The target is a peptidoglycan-binding domain-containing protein from Aurantimonas.

Target sequence: MSPTLKERDESMDVYALQIVLGALGYCTSMDGTYGRMTTNAVSHFQEKHKLPMTGEADSRTARRIKLEIQERGRRLRSAALAAGQVA

Starting minibinder: MKELKEFFKLLGQLVKSAKTDPDEAKKDKKKLIDLVEKNKDVFESDDFKFVRKVVKALKEVDKKKLSDKELMIKIEEIILEVVADILDKVFDQ

Predicted complex (target, then binder):
Amino acid sequence: MSPTLKERDESMDVYALQIVLGALGYCTSMDGTYGRMTTNAVSHFQEKHKLPMTGEADSRTARRIKLEIQERGRRLRSAALAAGQVA
Amino acid sequence: MKELKEFFKLLGQLVKSAKTDPDEAKKDKKKLIDLVEKNKDVFESDDFKFVRKVVKALKEVDKKKLSDKELMIKIEEIILEVVADILDKVFDQ
């Protein structure tokens, strides 16, 4: 079973999640403590992607986050190709 | 371990600077490379393949003479790849 990360959790896994959220443009602390900023960032992601707005990072939320990373990667590679940066 | 925590700290700094500030992104990139180079023995195991992969990609950026715009696009591409790997490790993907 994949873990669920939620408010008051403190761990390197929380730190890692916060970095992932930051990379997607969400405003959150990056200190390894799942606080209100992290809860709010996850809730905003969930709302945008029509997931239950629990504020908790469960496996369903993580799967949707991975899809968003992949979509951004595709868009970024298309933009880099248009700019002549892709070798 | 403290080296991994420092890696995430510096990666987080790069994630923030790569959005807006090429000069800070260059500094943060160098800090990440230096951390891993100074601690190669710590990051050598299979558990840290994602760390070595990120640093290898960042060093390849240094070999090219990229404009600031090109640099920021390449750094974002590298960040997206490493955060996908990190997410898989956290959620047992």

Every structure here is a computer model, and every effect on binding is predicted by scoring those models rather than measured.

We begin with L4F/K19R in the binder's first helix, and predicted binding is weaker. Position 4 rests on the target's M12 either way. K19, however, hydrogen-bonds to the backbone of target A23, whereas arginine loses that bond and lies near target R72. Repulsion between positive charges may contribute, and we keep the starting design as the parent.

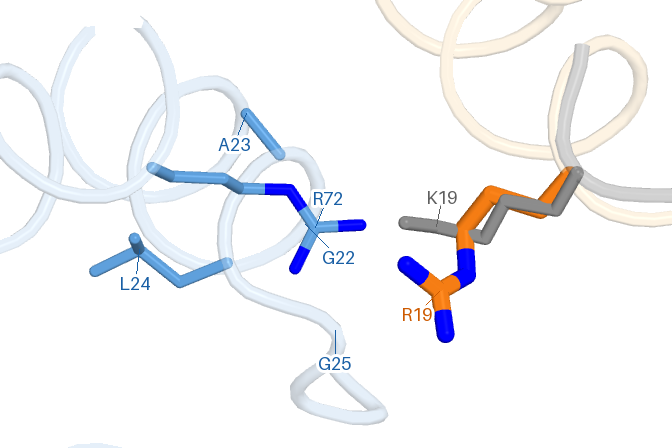
K19R near target A23 and R72, with the old side chain gray, the new one orange and target residues blue. In every panel, a dashed line is a polar contact in that particular model; the discussion ignores those that don't recur across predictions.

L80A/L87E, in the binder's fifth helix, is far inferior by the score. L80 lies against target I69 and R72, while alanine reaches only I69. L87 nestles among target A62, I65 and K66, but glutamate touches V20 instead. Shrinking one hydrophobic side chain and charging another probably strips away nonpolar contact.

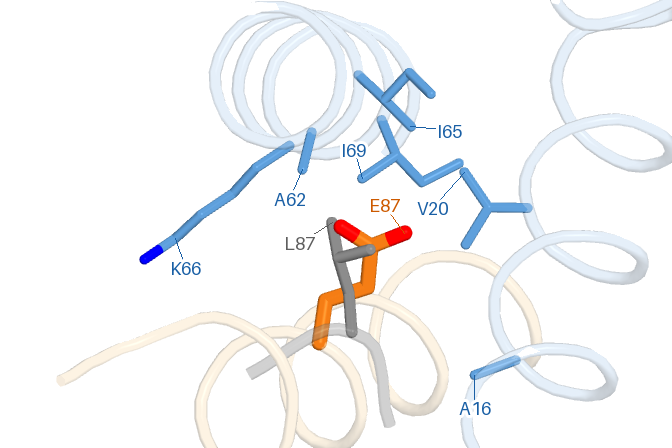
L87E with target V20, A62, I65 and K66.

With E76V/Q93T, predicted binding weakens. Valine keeps the glutamate's contact with target L76, and threonine at the binder's tail settles against target R63, which glutamine only grazes. Binder L87 loses touch with target K66, but the contacts offer no clear explanation.

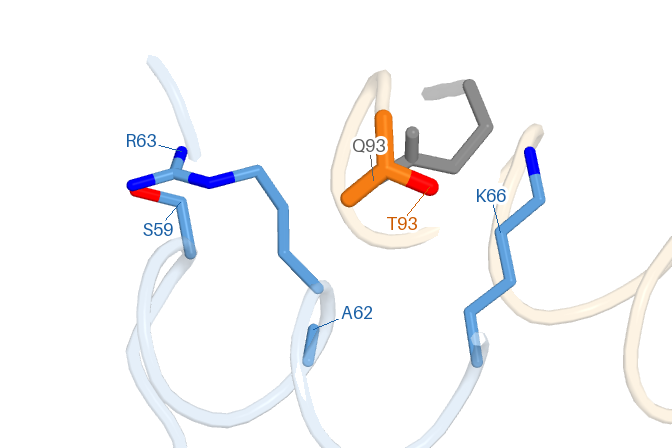
Q93T beside target A62, R63 and K66.

The variant I73L/F91H is inferior by the score. In helix 5, position 73 shifts from target L76 to A79 and A80. F91 touches target L5, A57, D58 and A62 and makes a backbone hydrogen bond to S2, whereas the more polar histidine holds no lasting contact. Losing this anchor is a plausible cause.

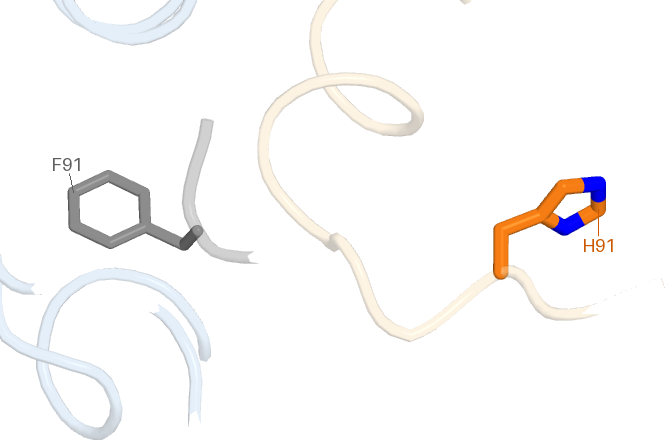
F91H, with the old binder laid onto the new pose and no target residue close enough to draw.

Predicted binding is also weaker for L71V/L80K. Binder position 71 stays clear of the target, and lysine at 80 still lies against target I69 and R72. It may be unwelcome as a positive charge beside an arginine, though the valine could also disturb the binder's own packing.

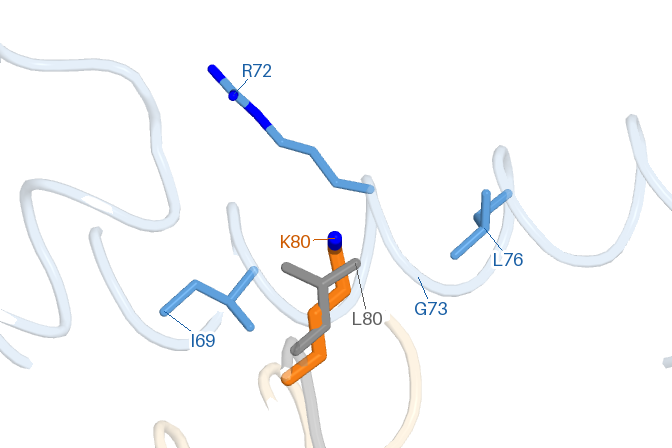
L80K beside target I69 and R72.

E77I/F91Y is superior by the score. Isoleucine rests on target L76 and R77, which glutamate only brushes, and binder E81 gains a salt bridge to R77. Tyrosine keeps the bond to target S2, trades L5 and D58 for P3 and S59, and adds a hydrogen bond to the backbone of A57. Either change could help, and both pass into the new parent.

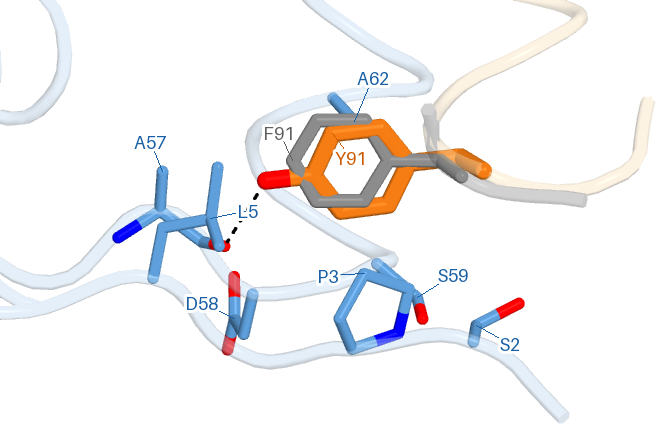
F91Y among target S2, P3, A57, S59 and A62.

For L4A/I77K, predicted binding is weaker than the new parent's. Alanine scarcely reaches target M12, where leucine fits snugly. Lysine gives up the packing on target L76 and R77 and brings a like charge near that arginine. Both changes remove hydrophobic contact, so we cannot separate their costs.

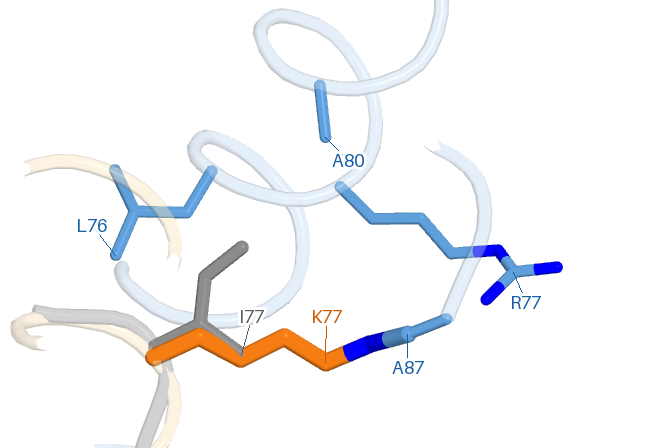
I77K near target L76 and R77.

L80D/E81L makes predicted binding much weaker. Aspartate keeps contact with target I69, forms a salt bridge with R72 and hydrogen-bonds to the backbone of G73. Meanwhile, leucine at 81 forfeits the bridge to target R77, and binder E76, V83 and L87 each lose a contact. The new polar bonds apparently fail to repay these losses.

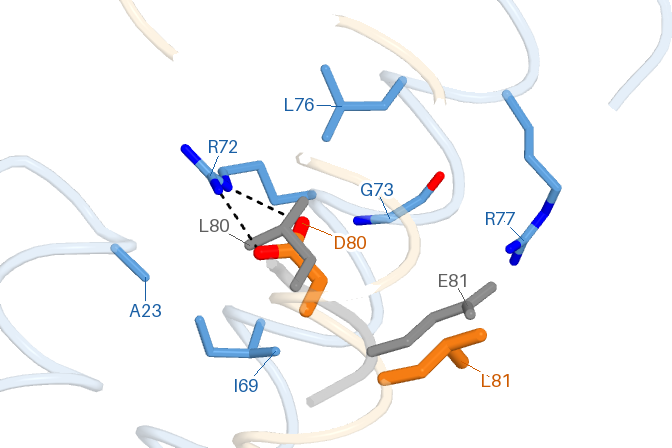
L80D/E81L with target I69, R72, G73 and R77.

Back in helix 1, F8W/K9R is inferior by the score. F8 sits on target M12, Y15 and A16, and the larger tryptophan exchanges M12 for I19. Arginine loses the backbone hydrogen bond that K9 makes with target Y15. Either the bulkier ring or the missing bond could matter.

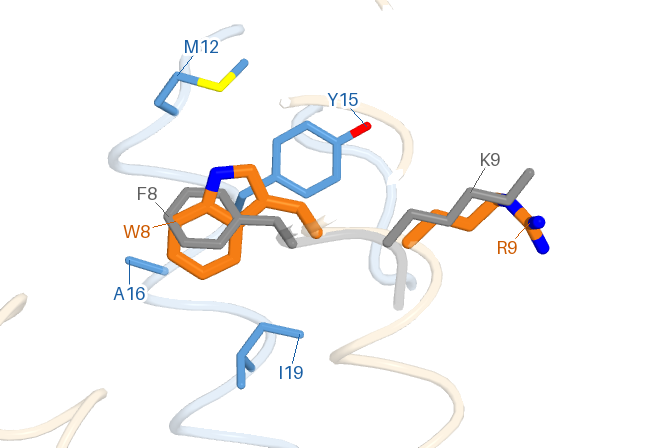
F8W/K9R against target M12, Y15, A16 and I19.

Pair the tryptophan differently, as F8W/V90Y, and predicted binding is far weaker. W8 now touches target M12, Y15, A16 and I19, and tyrosine, like valine, lies on target D13. But binder K9 loses its hydrogen bond, and V83 leaves target A23 and I69. The larger rings may prevent the helices from seating well.

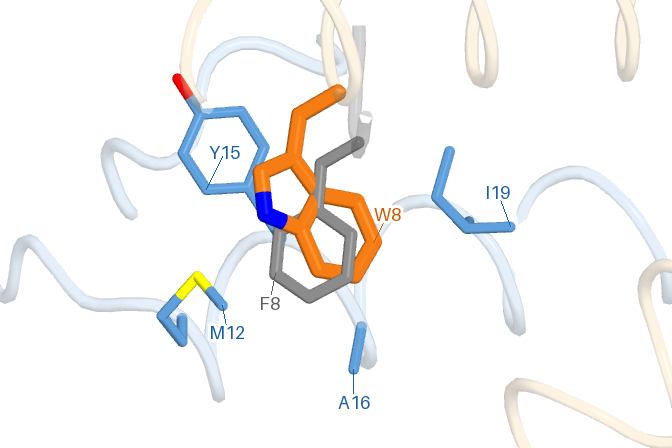
F8W with target M12, Y15, A16 and I19.

By the score, K69L/L87F is far inferior. Binder position 69 goes from no stable contact to grazing target A83. Phenylalanine at 87 keeps target A62 and I65 but swaps K66 for L17, while binder K5, F8 and K9 all lose contacts. Perhaps the ring is too large for this site and shifts the binder.

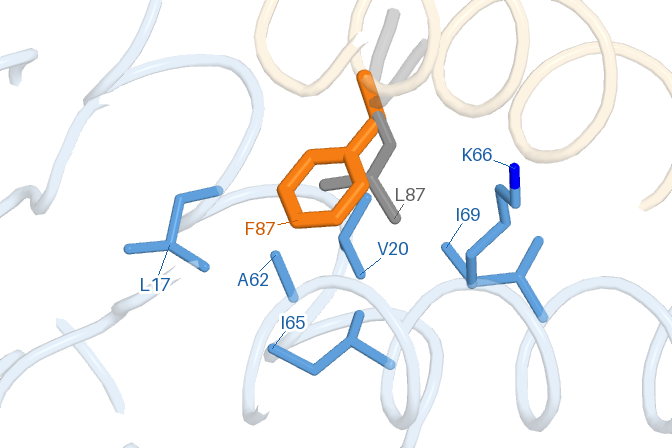
L87F among target L17, A62, I65 and K66.

K9R/E70Q leaves predicted binding about the same, so the parent stays. This time arginine preserves the backbone bond to target Y15, and binder position 70 has no persistent contact with either side chain. K9R therefore looks tolerable, which casts suspicion on the tryptophan in F8W/K9R.

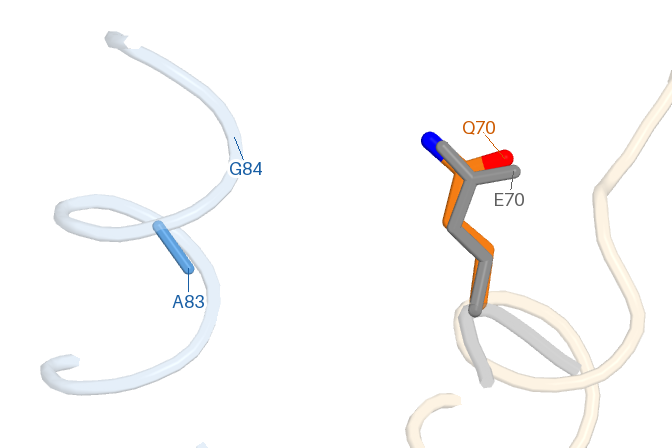
E70Q near target A83 and G84.

F8L/K9R is likewise level with the parent by the score. Leucine keeps target M12 and trades Y15 and A16 for I19, while arginine only skims Y15. With K9R shared, leucine fares better than tryptophan, suggesting that position 8 need not be aromatic but has a size limit.

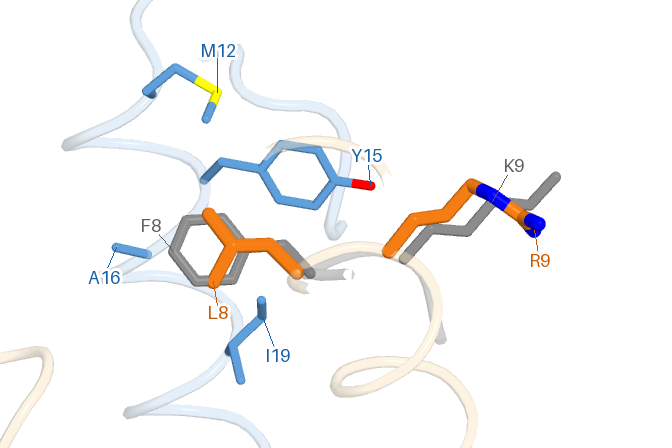
F8L/K9R with target M12, Y15, A16 and I19.

Predicted binding hardly moves with L87I/Q93W, and neither change is kept. Isoleucine preserves leucine's contacts with target A62, I65 and K66, as suits an aliphatic side chain of equal size. Tryptophan brings the previously free tail onto target S59, A62 and R63, with no net benefit.

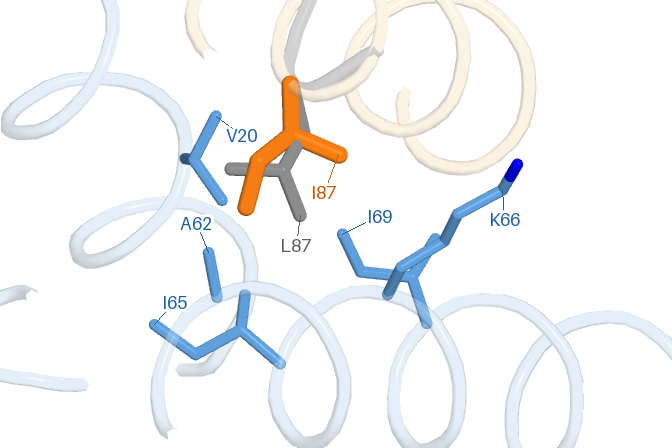
L87I among target A62, I65 and K66.

E81D/V90N gives much weaker predicted binding. Aspartate retains the salt bridge to target R77, and asparagine adds a hydrogen bond to target D13, which valine simply rests against. These local contacts do not explain the drop. Binder K5, F8 and K9 lose contacts, however, so the fit of helix 1 may suffer.

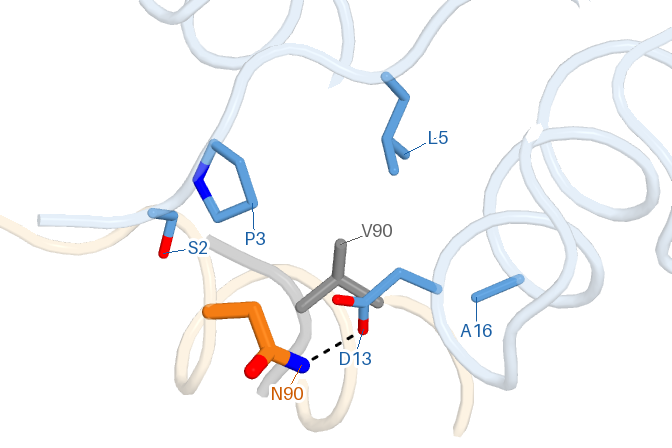
V90N beside target L5, D13 and A16.

In helix 5, A84S/I86M is superior by the score. Serine lightly touches target K66 as well as the I69 that alanine grazes. Methionine keeps isoleucine's contact with target A16 and extends to I19. Its flexible, nonpolar chain may fill that surface better, though the changes are tested only together, and both are carried forward.

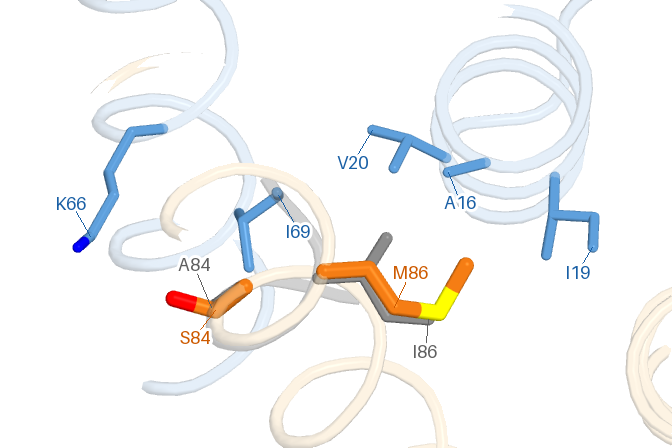
A84S/I86M near target A16, I19, K66 and I69.

On that parent, K5Y/Q93L strengthens predicted binding. In this parent K5 touches only target M12, while tyrosine also lies against Y15. Leucine takes the tail from no stable contact onto target A62, R63 and K66, whose long basic side chains offer nonpolar stems. Added packing at either site could be responsible, and we keep both.

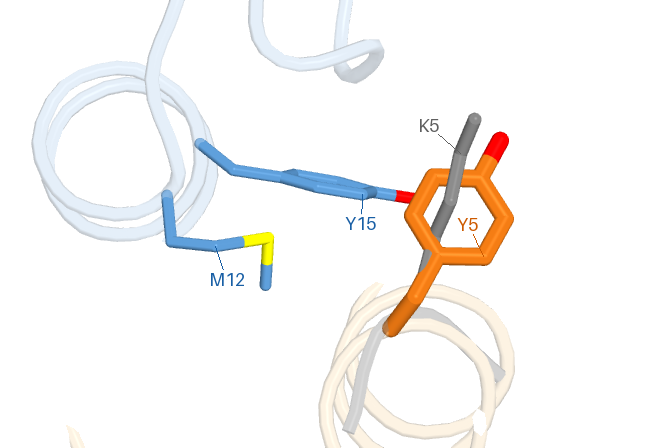
K5Y against target M12 and Y15.

The best design overall thus carries K5Y/E77I/A84S/I86M/F91Y/Q93L. It is far superior to the start by the score, and its modelled interface is a confident one.

Final sequence: MKELYEFFKLLGQLVKSAKTDPDEAKKDKKKLIDLVEKNKDVFESDDFKFVRKVVKALKEVDKKKLSDKELMIKIEIIILEVVSDMLDKVYDL

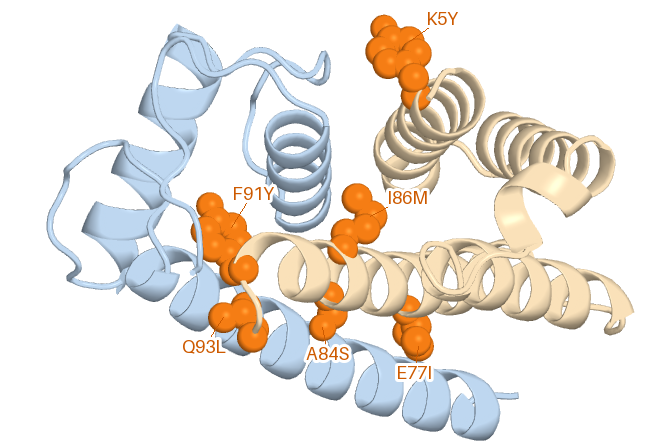
The whole final complex, with the target pale blue, the binder pale orange and side chains that differ from the start as orange spheres.

So what does this target want? The predictions favor a largely hydrophobic face built from binder helices 1 and 5, bearing in mind that every change was judged in a pair. In helix 1, they favor L4, Y5 and phenylalanine or leucine at 8 over the target's M12-to-I19 stretch, with K19 bonding to the target backbone at G22 and A23.

In helix 5, they favor aliphatic side chains: I77 on target L76 and R77, L80 on I69 and R72, V83 and M86 around I19, leucine or isoleucine at 87 against A62, I65 and K66, and V90 on D13. Binder Y91 supplies both packing and hydrogen bonds near target S2 and A57, and L93 covers target A62, R63 and K66. Binder E81 and D88 pair with target R77 and K66.

The predictions disfavor variants that put positive charge close to target R72 or R77, a small or charged residue at binder position 80, glutamate at 87, histidine at 91 or asparagine at 90. They also disfavor those with extra bulk, such as W8, F87 or Y90. A new hydrogen bond or salt bridge appears worthwhile only when the surrounding packing survives.